# Antibody variants against a DUF2799 domain-containing protein

This site posed a mixed chemical problem: a binder had to cover exposed hydrocarbon side chains while accommodating nearby carboxylates, amides and loop backbone, all costly to pull out of water. The target was a DUF2799 domain-containing protein from Vibrionales, and the binder was an antibody Fv.

Target sequence: MKKISYLTVFLLLGCSSVPQTAEEYWFGQGERFGSRGHNIETDALAKMKEKVPFNEAAYLDGYNKGISEYCDPFQAFEKGIRGVRYTGQCDEQKEVVMIKAEWQRGWDAFIGYDFGYK

Starting antibody: VH: QVQLVQSGAEVKKPGASVKVSCKAFGYSFLYSAIHWVRQAPGQGLEWVGWITAYNGNTNYAQKFQGRVTMTRDTSISTAYMELSRLRSDDTAVYYCARKTLGYPDRADFDYWGQGTMVTVSS VL: DIQMTQSPSSVSASVGDRVTIACRASQSIDDNLNWYQQRPGKAPQLLIYAASNLHSGVPSRFSGSGSGTDFTLTINSLQPEDFATYYCQQSDNYPRTFGGGTKLEIK

This is the structural model for those sequences.
């Protein structure tokens, strides 16, 4: 009875209204940082680790998902044309050659658009 | 404290292969790419390639494509570089070096192993 | 490939001197330029990244400047431990490439 009510309450509340596990929290934080291209070892993690027990595996899984989305070649063109400077954010991605080419293509259009030299 | 410790010196004949190891201490190995850089005696530095620790993705300099294989064992925080079909001009000290992933890290190689001398002679 | 040219190849100087080392890239690399110090028989050590940022623990007598194709490492008030070989390295593209090195010797 008592153990069943714990599990039942947890399931009935749904994910959006239930307190996150450390695993869910750290996957989400990893994904958030990766999807913005942030360094995997940011100083911001220290304060977060004080509040939630660190789950490195979840953080790494989230980060790698986020960074692969950030470094999508289609996202690279969009970043370039919006004037985001490439500073090596995707240098260790498998698709780095295509990503840099698309980023440069977007950047070239940004410069032409911004300065009107076309 | 971050440290990269490499395997010992190797003497090989032309046509053989060599496998050098690089064990990481003092940081989370999965957070990095391991780069390999070599230095022939009395010469400068030459980049060989990289491997990402998390998923094992690799990128090799064209010069070594088809002769180099980089692997890692995440359970012991160790990266490996294997170079096959050795020639006398492969004689060099081979270094591993760490690069942390993501933005805004602009540094490439912030920590280096001590180097592994590979001598290729008949 | 991006070729990196260092000059001079060697320089003799005294403790307390100011030394400037030049590095030139074969194409623009923006500020994607690192500097390393290599003491005899040792691995290189990072000094400066992104052209002008000192790596943690590097003395303030080291400074870097430049962008595009022309870069400079400056060592103010040389100390005995600064006698080593210095390498520039571009981080703009793969393959990563290094300058030929500059050997700094005691006069």
């Amino acid at each position: 009875m008592k153990k069943i009510s714990y599990l039942t309450v947890f399931l009935l509340l749904g994910c959006s209204s239930v307190p996150q596990t450390a695993e869910e929290y750290w996957f989400g934080q990893g994904e958030r940082f990766g999807s913005r291209g942030h360094n995997i070892e940011t100083d911001a993690l220290a304060k977060m680790k004080e509040k939630v027990p660190f789950n490195e595996a979840a953080y790494l899984d989230g980060y790698n998902k986020g960074i692969s989305e950030y470094c999508d070649p289609f996202q690279a063109f969009e970043k370039g044309i919006r004037g985001v400077r490439y500073t090596g954010q995707c240098d260790e991605q498998k698709e780095v050659v295509m990503i840099k080419a698309e980023w440069q293509r977007g950047w070239d259009a940004f410069i032409g658009y911004d300065f009107g030299y076309k | 404290q971050v440290q990269l410790v490499q395997s010992g010196a190797e003497v090989k004949k032309p046509g053989a292969s060599v496998k050098v190891s690089c064990k990481a201490f003092g940081y989370s190995f999965l957070y990095s790419a391991i780069h390999w850089v070599r230095q022939a005696p009395g010469q400068g530095l030459e980049w060989v390639g990289w491997i990402t620790a998390y998923n094992g993705n690799t990128n090799y300099a064209q010069k070594f494509q088809g002769r180099v294989t980089m692997t890692r064992d995440t359970s012991i925080s160790t990266a490996y570089m294997e170079l096959s079909r050795l020639r006398s001009d492969d004689t060099a000290v081979y270094y591993c070096a760490r690069k942390t992933l993501g933005y805004p890290d602009r540094a490439d190689f912030d920590y280096w192993g001590q180097g592994t001398m590979v001598t290729v002679s008949s | 490939d991006i070729q990196m040219t260092q000059s001079p190849s060697s320089v003799s100087a005294s403790v307390g001197d100011r030394v400037t080392i030049a590095c030139r890239a074969s194409q623009s690399i923006d500020d994607n330029l690192n500097w390393y110090q290599q003491r005899p028989g040792k691995a290189p050590q990072l000094l400066i990244y992104a052209a002008s940022n000192l790596h943690s623990g590097v003395p303030s007598r080291f400074s870097g400047s430049g962008s595009g194709t022309d870069f400079t490492l400056t060592i103010n008030s040389l100390q005995p431990e600064d006698f080593a070989t210095y390498y520039c390295q571009q981080s703009d593209n793969y393959p990563r490439t290094f300058g030929g090195g500059t050997k700094l010797e005691i006069k």

All structures, and all reported gains, losses and neutral effects, were computational estimates rather than measurements. Residues were numbered sequentially along each chain, not by an antibody convention. Each mutant was made from, and compared with, the best design so far, called the template.

## Heavy-chain G102N

Heavy-chain G102, in CDR-H3, only grazed target G37, H38, N39, Y63 and Q89. With asparagine there, predicted affinity increased, and the mutant became the template.

The new residue hydrogen-bonded to the backbone and side chain of target E41. Elsewhere in the heavy chain, L30 reached target E56, Y54 reached target I40 and K99 paired with target D91, while L101 and Y54 lost hydrogen bonds. A compact amide probably supplied polar partners that glycine could not.

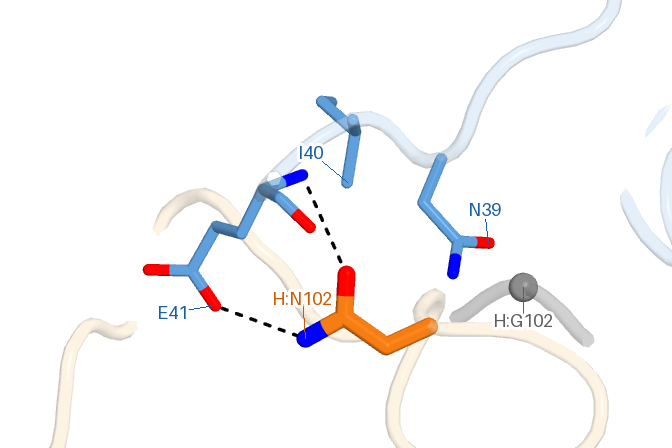
Heavy-chain G102N near target N39, I40 and E41, with the old binder overlaid on the new pose, the old residue gray, the new orange and the target's residues blue. Throughout, dashed lines are the polar contacts of just the one model drawn; some don't hold up in repeat predictions, and the text doesn't count them.

## Heavy-chain Y54V

In CDR-H2, heavy-chain Y54 rested against target I40, L60 and N64. The valine mutant scored far below the template. It could not be placed reliably on the target, perhaps because valine was too short to span the loop residue I40 and the helix bearing L60 and N64.

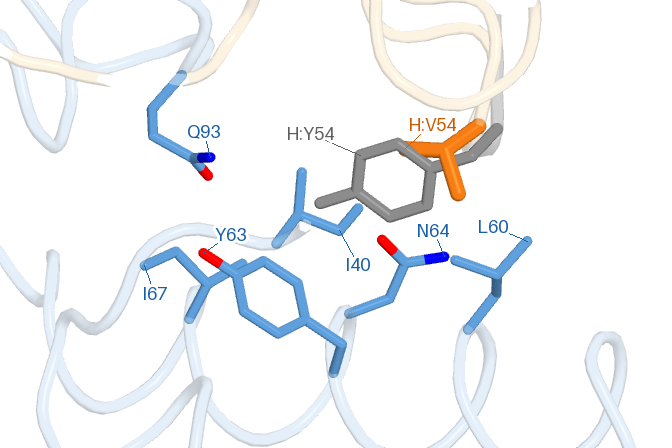
Heavy-chain Y54V with target I40, L60, Y63 and N64.

## Heavy-chain N55T

Heavy-chain N55, also in CDR-H2, touched target N64 and hydrogen-bonded to it. The modelled interface deteriorated sharply with threonine.

The contact survived without its hydrogen bond, and the pose shifted: heavy-chain L30 lost target E56, Y31 lost its hydrogen bond to that residue, and W50 lost target Q93. Threonine's shorter reach probably prevented it from reproducing the pairing between two amides.

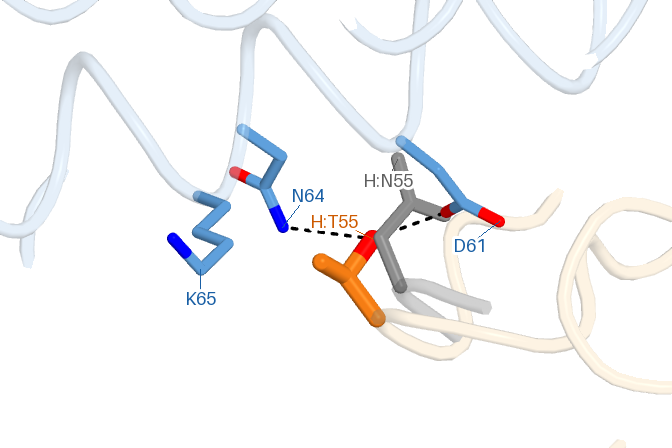
Heavy-chain N55T near target D61, N64 and K65, with the old binder overlaid on the new pose.

## Heavy-chain L30Y

Heavy-chain L30, in CDR-H1, lay against the target helix at E56 and L60. Tyrosine was predicted to be very harmful. No dependable pose emerged, but the large ring may have been hard to accommodate against the helix.

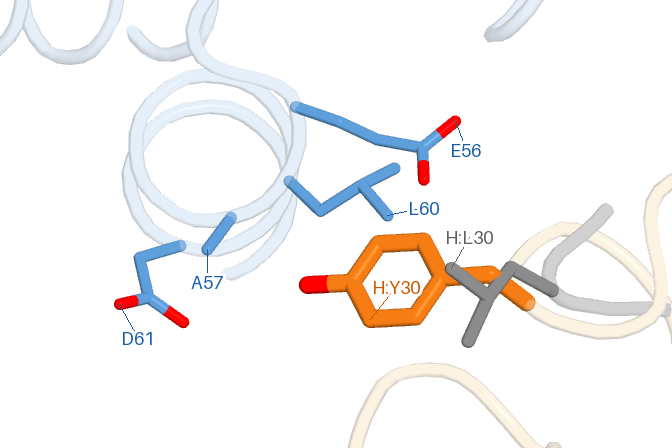
Heavy-chain L30Y overlaid on the template's pose, near target E56, A57, L60 and D61.

## Heavy-chain K99Y

At the base of CDR-H3, heavy-chain K99 formed salt bridges with target D91 and E92. Predicted affinity decreased greatly with tyrosine. The binding geometry became uncertain, plausibly because two neighboring carboxylates had lost a positive partner.

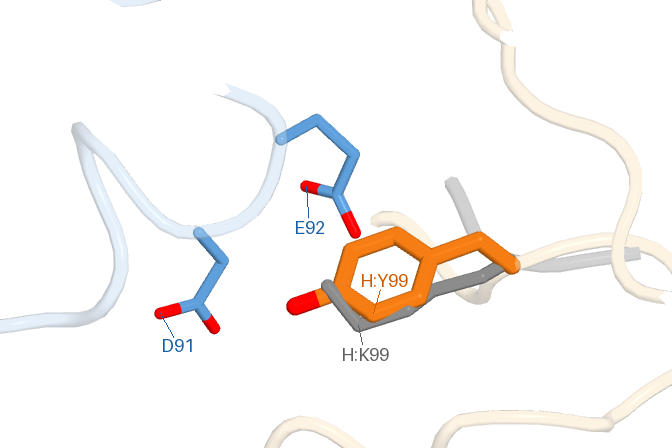
Heavy-chain K99Y overlaid on the template's pose, beside target D91 and E92.

## Heavy-chain N102K

Heavy-chain N102 hydrogen-bonded to target E41 through both that residue's backbone and its side chain. The lysine mutant scored far below the template and gave no trustworthy pose. Although lysine could in principle attract the glutamate, it was probably too long for this space.

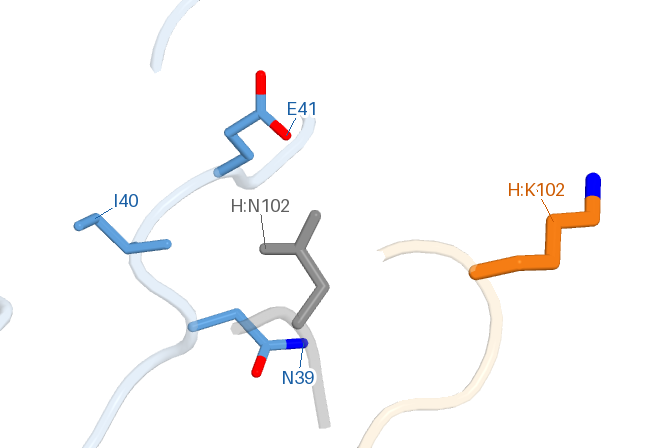
Heavy-chain N102K overlaid on the template's pose, with target N39, I40 and E41.

## Heavy-chain K99N

Asparagine replaced heavy-chain K99, the ionic partner of target D91 and E92. The replacement was predicted to be strongly harmful, and the complex could not be modelled with confidence. Since a small amide and a large aromatic both fared badly, the missing positive charge was the likeliest common cause.

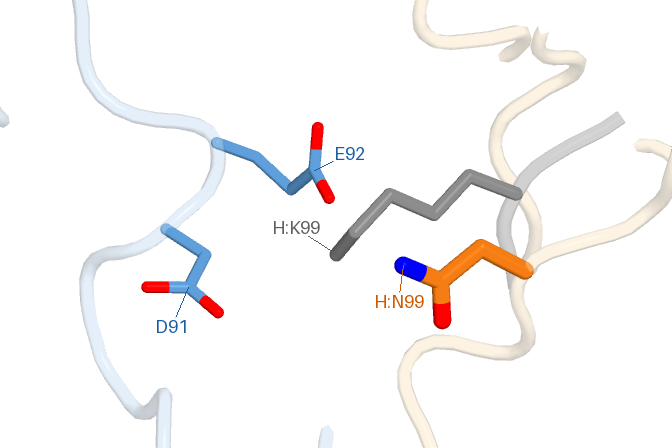
Heavy-chain K99N beside target D91 and E92.

## Heavy-chain N102E

Glutamate replaced heavy-chain N102, the amide bonded to target E41. Predicted affinity decreased steeply, and the pose was left unresolved. Repulsion from target E41 may have contributed, but the similar result with lysine suggested that excess length mattered with either charge.

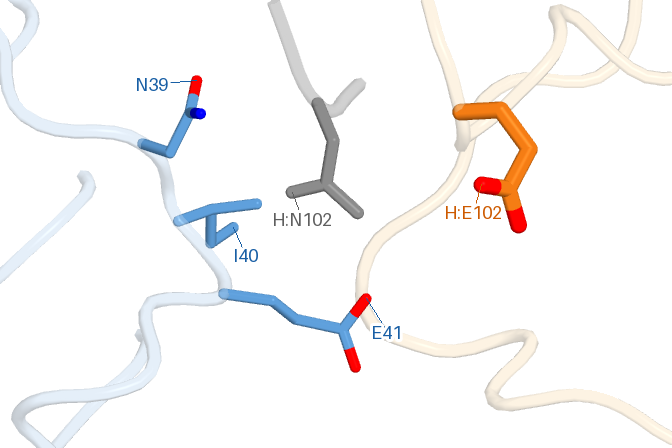
Heavy-chain N102E overlaid on the template's pose, near target N39, I40 and E41.

## Heavy-chain T52V

Heavy-chain T52, in CDR-H2, made only marginal contact with target E92. The modelled interface improved with valine, and this replacement joined G102N in the template.

Valine settled against target E92. Heavy-chain Y31 gained contact with target E56, while heavy-chain A33 lost its contact with E92. Exchanging a hydroxyl for a methyl preserved the branched shape and probably made the side chain easier to bury against glutamate's hydrocarbon stem.

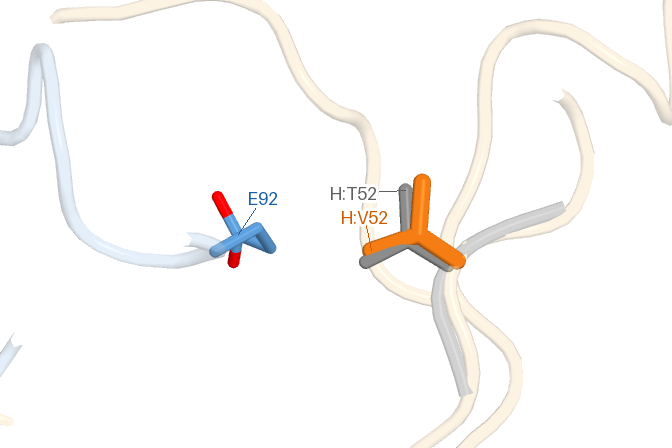
Heavy-chain T52V next to target E92.

## Heavy-chain Y54M

Methionine replaced heavy-chain Y54, whose ring spanned target I40, L60 and N64. This mutant scored far below the template. Methionine kept target I40 and N64 but missed L60, and heavy-chain Y103 lost target G88. A flexible chain apparently could not cover the same area as a broad ring.

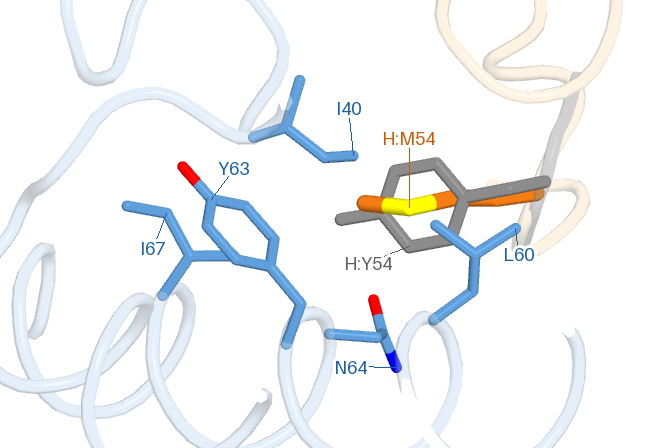
Heavy-chain Y54M among target I40, L60, Y63, N64 and I67.

## Heavy-chain L30D

In this template, heavy-chain L30 leaned on target L60. Aspartate was predicted to be harmful.

It still touched L60 but brought a negative charge close to target E56, a likely source of repulsion. Farther away, heavy-chain Y103 traded a hydrogen bond to target G37 for one to E92. Together with the tyrosine result, this suggested a preference for a medium-sized nonpolar side chain.

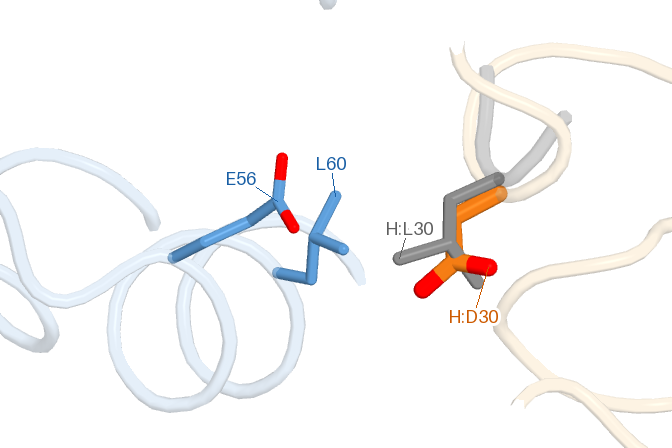
Heavy-chain L30D beside target E56 and L60.

## Heavy-chain Y54L

Leucine took the place of heavy-chain Y54, which contacted target I40, L60 and N64. The modelled interface deteriorated greatly. Leucine retained the two helix residues but lost target I40. With valine and methionine also disfavored, hydrophobicity alone seemed insufficient without tyrosine's shape and reach.

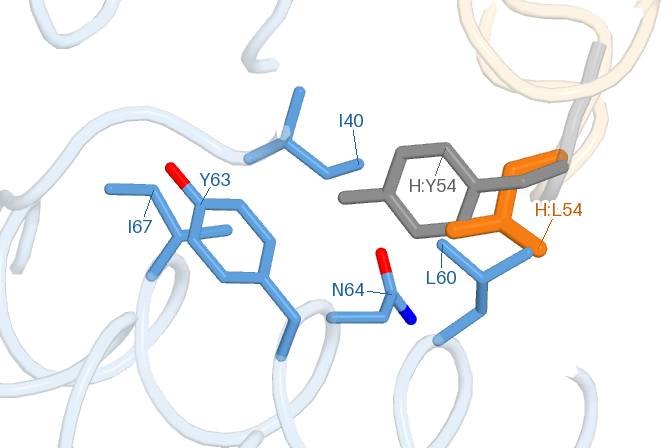
Heavy-chain Y54L with target I40, L60, Y63, N64 and I67.

## Heavy-chain W50N

Heavy-chain W50, in CDR-H2, covered target E92 and Q93. With asparagine, predicted affinity decreased sharply. The smaller residue scarcely reached E92, and heavy-chain K99 lost its salt bridge to that glutamate. The indole probably supplied contact area and also helped hold the ion pair in place.

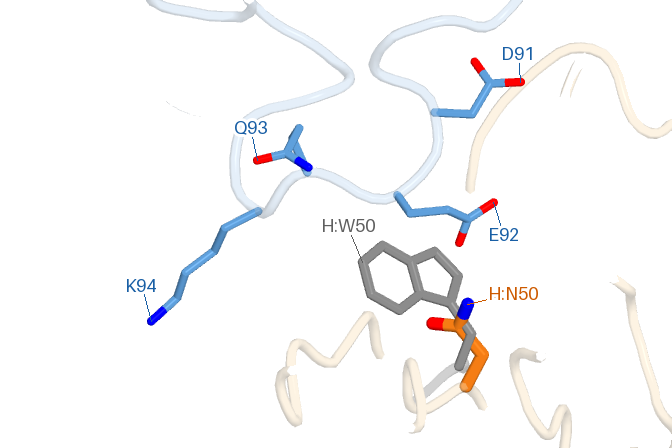
Heavy-chain W50N near target D91, E92, Q93 and K94.

## Heavy-chain N102K on the T52V template

Lysine again replaced heavy-chain N102, which now touched target N39 as well as hydrogen-bonding to E41. It was predicted to be very harmful here too, with no reliable placement of the antibody. Heavy-chain T52V had apparently done nothing to make room for a long side chain.

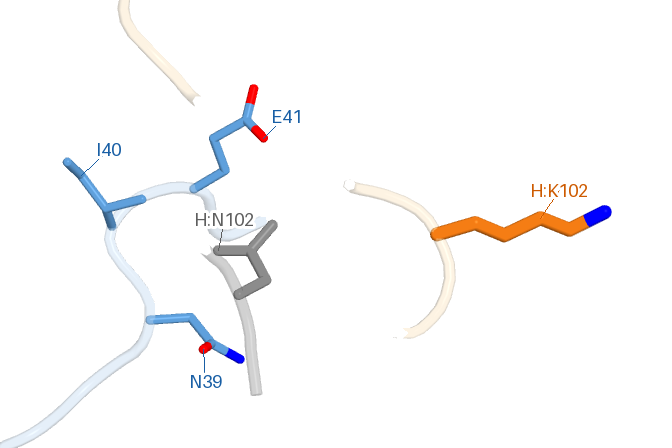
Heavy-chain N102K overlaid on the template's pose, beside target N39, I40 and E41.

## Heavy-chain P104T

Heavy-chain P104, in CDR-H3, just brushed target T87. The threonine mutant scored above the template and succeeded it.

Threonine lay against target N39 and hydrogen-bonded to it through both its own backbone and its side chain. Light-chain Y94 also gained contact with target D91. Proline lacks both a backbone NH and a hydroxyl, so the added hydrogen-bonding capacity probably explained the gain.

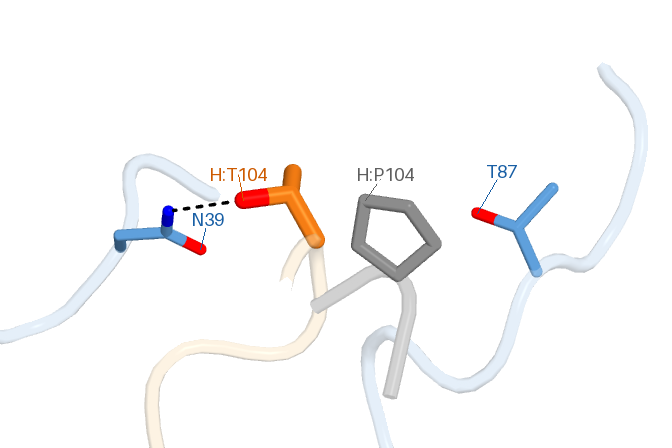
Heavy-chain P104T with target N39 and T87.

## Heavy-chain N57D

Heavy-chain N57, in CDR-H2, rested against target K94. Aspartate was predicted to be harmless, scoring about level with the template, and was not carried forward. It kept the contact but formed no salt bridge, which may explain why the complementary charge added nothing evident.

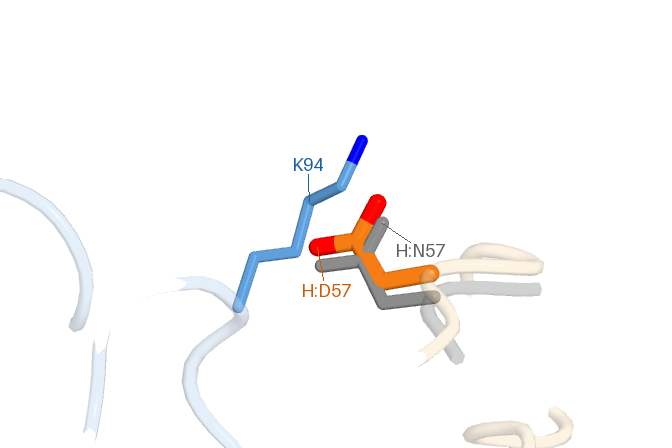
Heavy-chain N57D beside target K94.

## Heavy-chain T52V+G102N+P104T

The best design overall carried heavy-chain T52V+G102N+P104T. It scored far above the starting antibody, and its interface was modelled with confidence.

Final antibody: VH: QVQLVQSGAEVKKPGASVKVSCKAFGYSFLYSAIHWVRQAPGQGLEWVGWIVAYNGNTNYAQKFQGRVTMTRDTSISTAYMELSRLRSDDTAVYYCARKTLNYTDRADFDYWGQGTMVTVSS VL: DIQMTQSPSSVSASVGDRVTIACRASQSIDDNLNWYQQRPGKAPQLLIYAASNLHSGVPSRFSGSGSGTDFTLTINSLQPEDFATYYCQQSDNYPRTFGGGTKLEIK

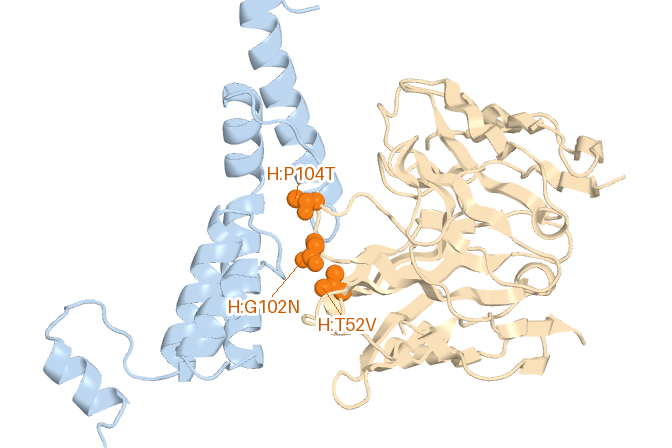
The whole final complex, with the target pale blue, the antibody pale orange and the side chains of heavy-chain T52V+G102N+P104T as orange spheres.

## What the predictions favored

At the target's acidic D91 and E92, the predictions favored a positive charge with nonpolar support: heavy-chain K99 for the salt bridge, the large aromatic W50 and the compact V52. Light-chain Y94 and R96 also engaged this loop, although neither was varied.

Along the target loop from G37 to E41, they favored short, neutral hydrogen-bonding side chains at heavy-chain N102 and T104, flanking the untested Y103. Against the target helix, they favored nonpolar heavy-chain L30 on target L60, the ring of heavy-chain Y54 bridging to target I40, and the amide of heavy-chain N55 paired with target N64. Heavy-chain position 57 accepted either asparagine or aspartate.

In the heavy chain, the predictions argued against neutralizing K99, removing the rings of W50 or Y54, exchanging the N55 amide for threonine, adding bulk or negative charge at position 30, and placing long charged side chains at position 102. An opposite charge nearby on the target was not enough to raise predicted affinity, and size and hydrogen-bond geometry appeared to matter as well.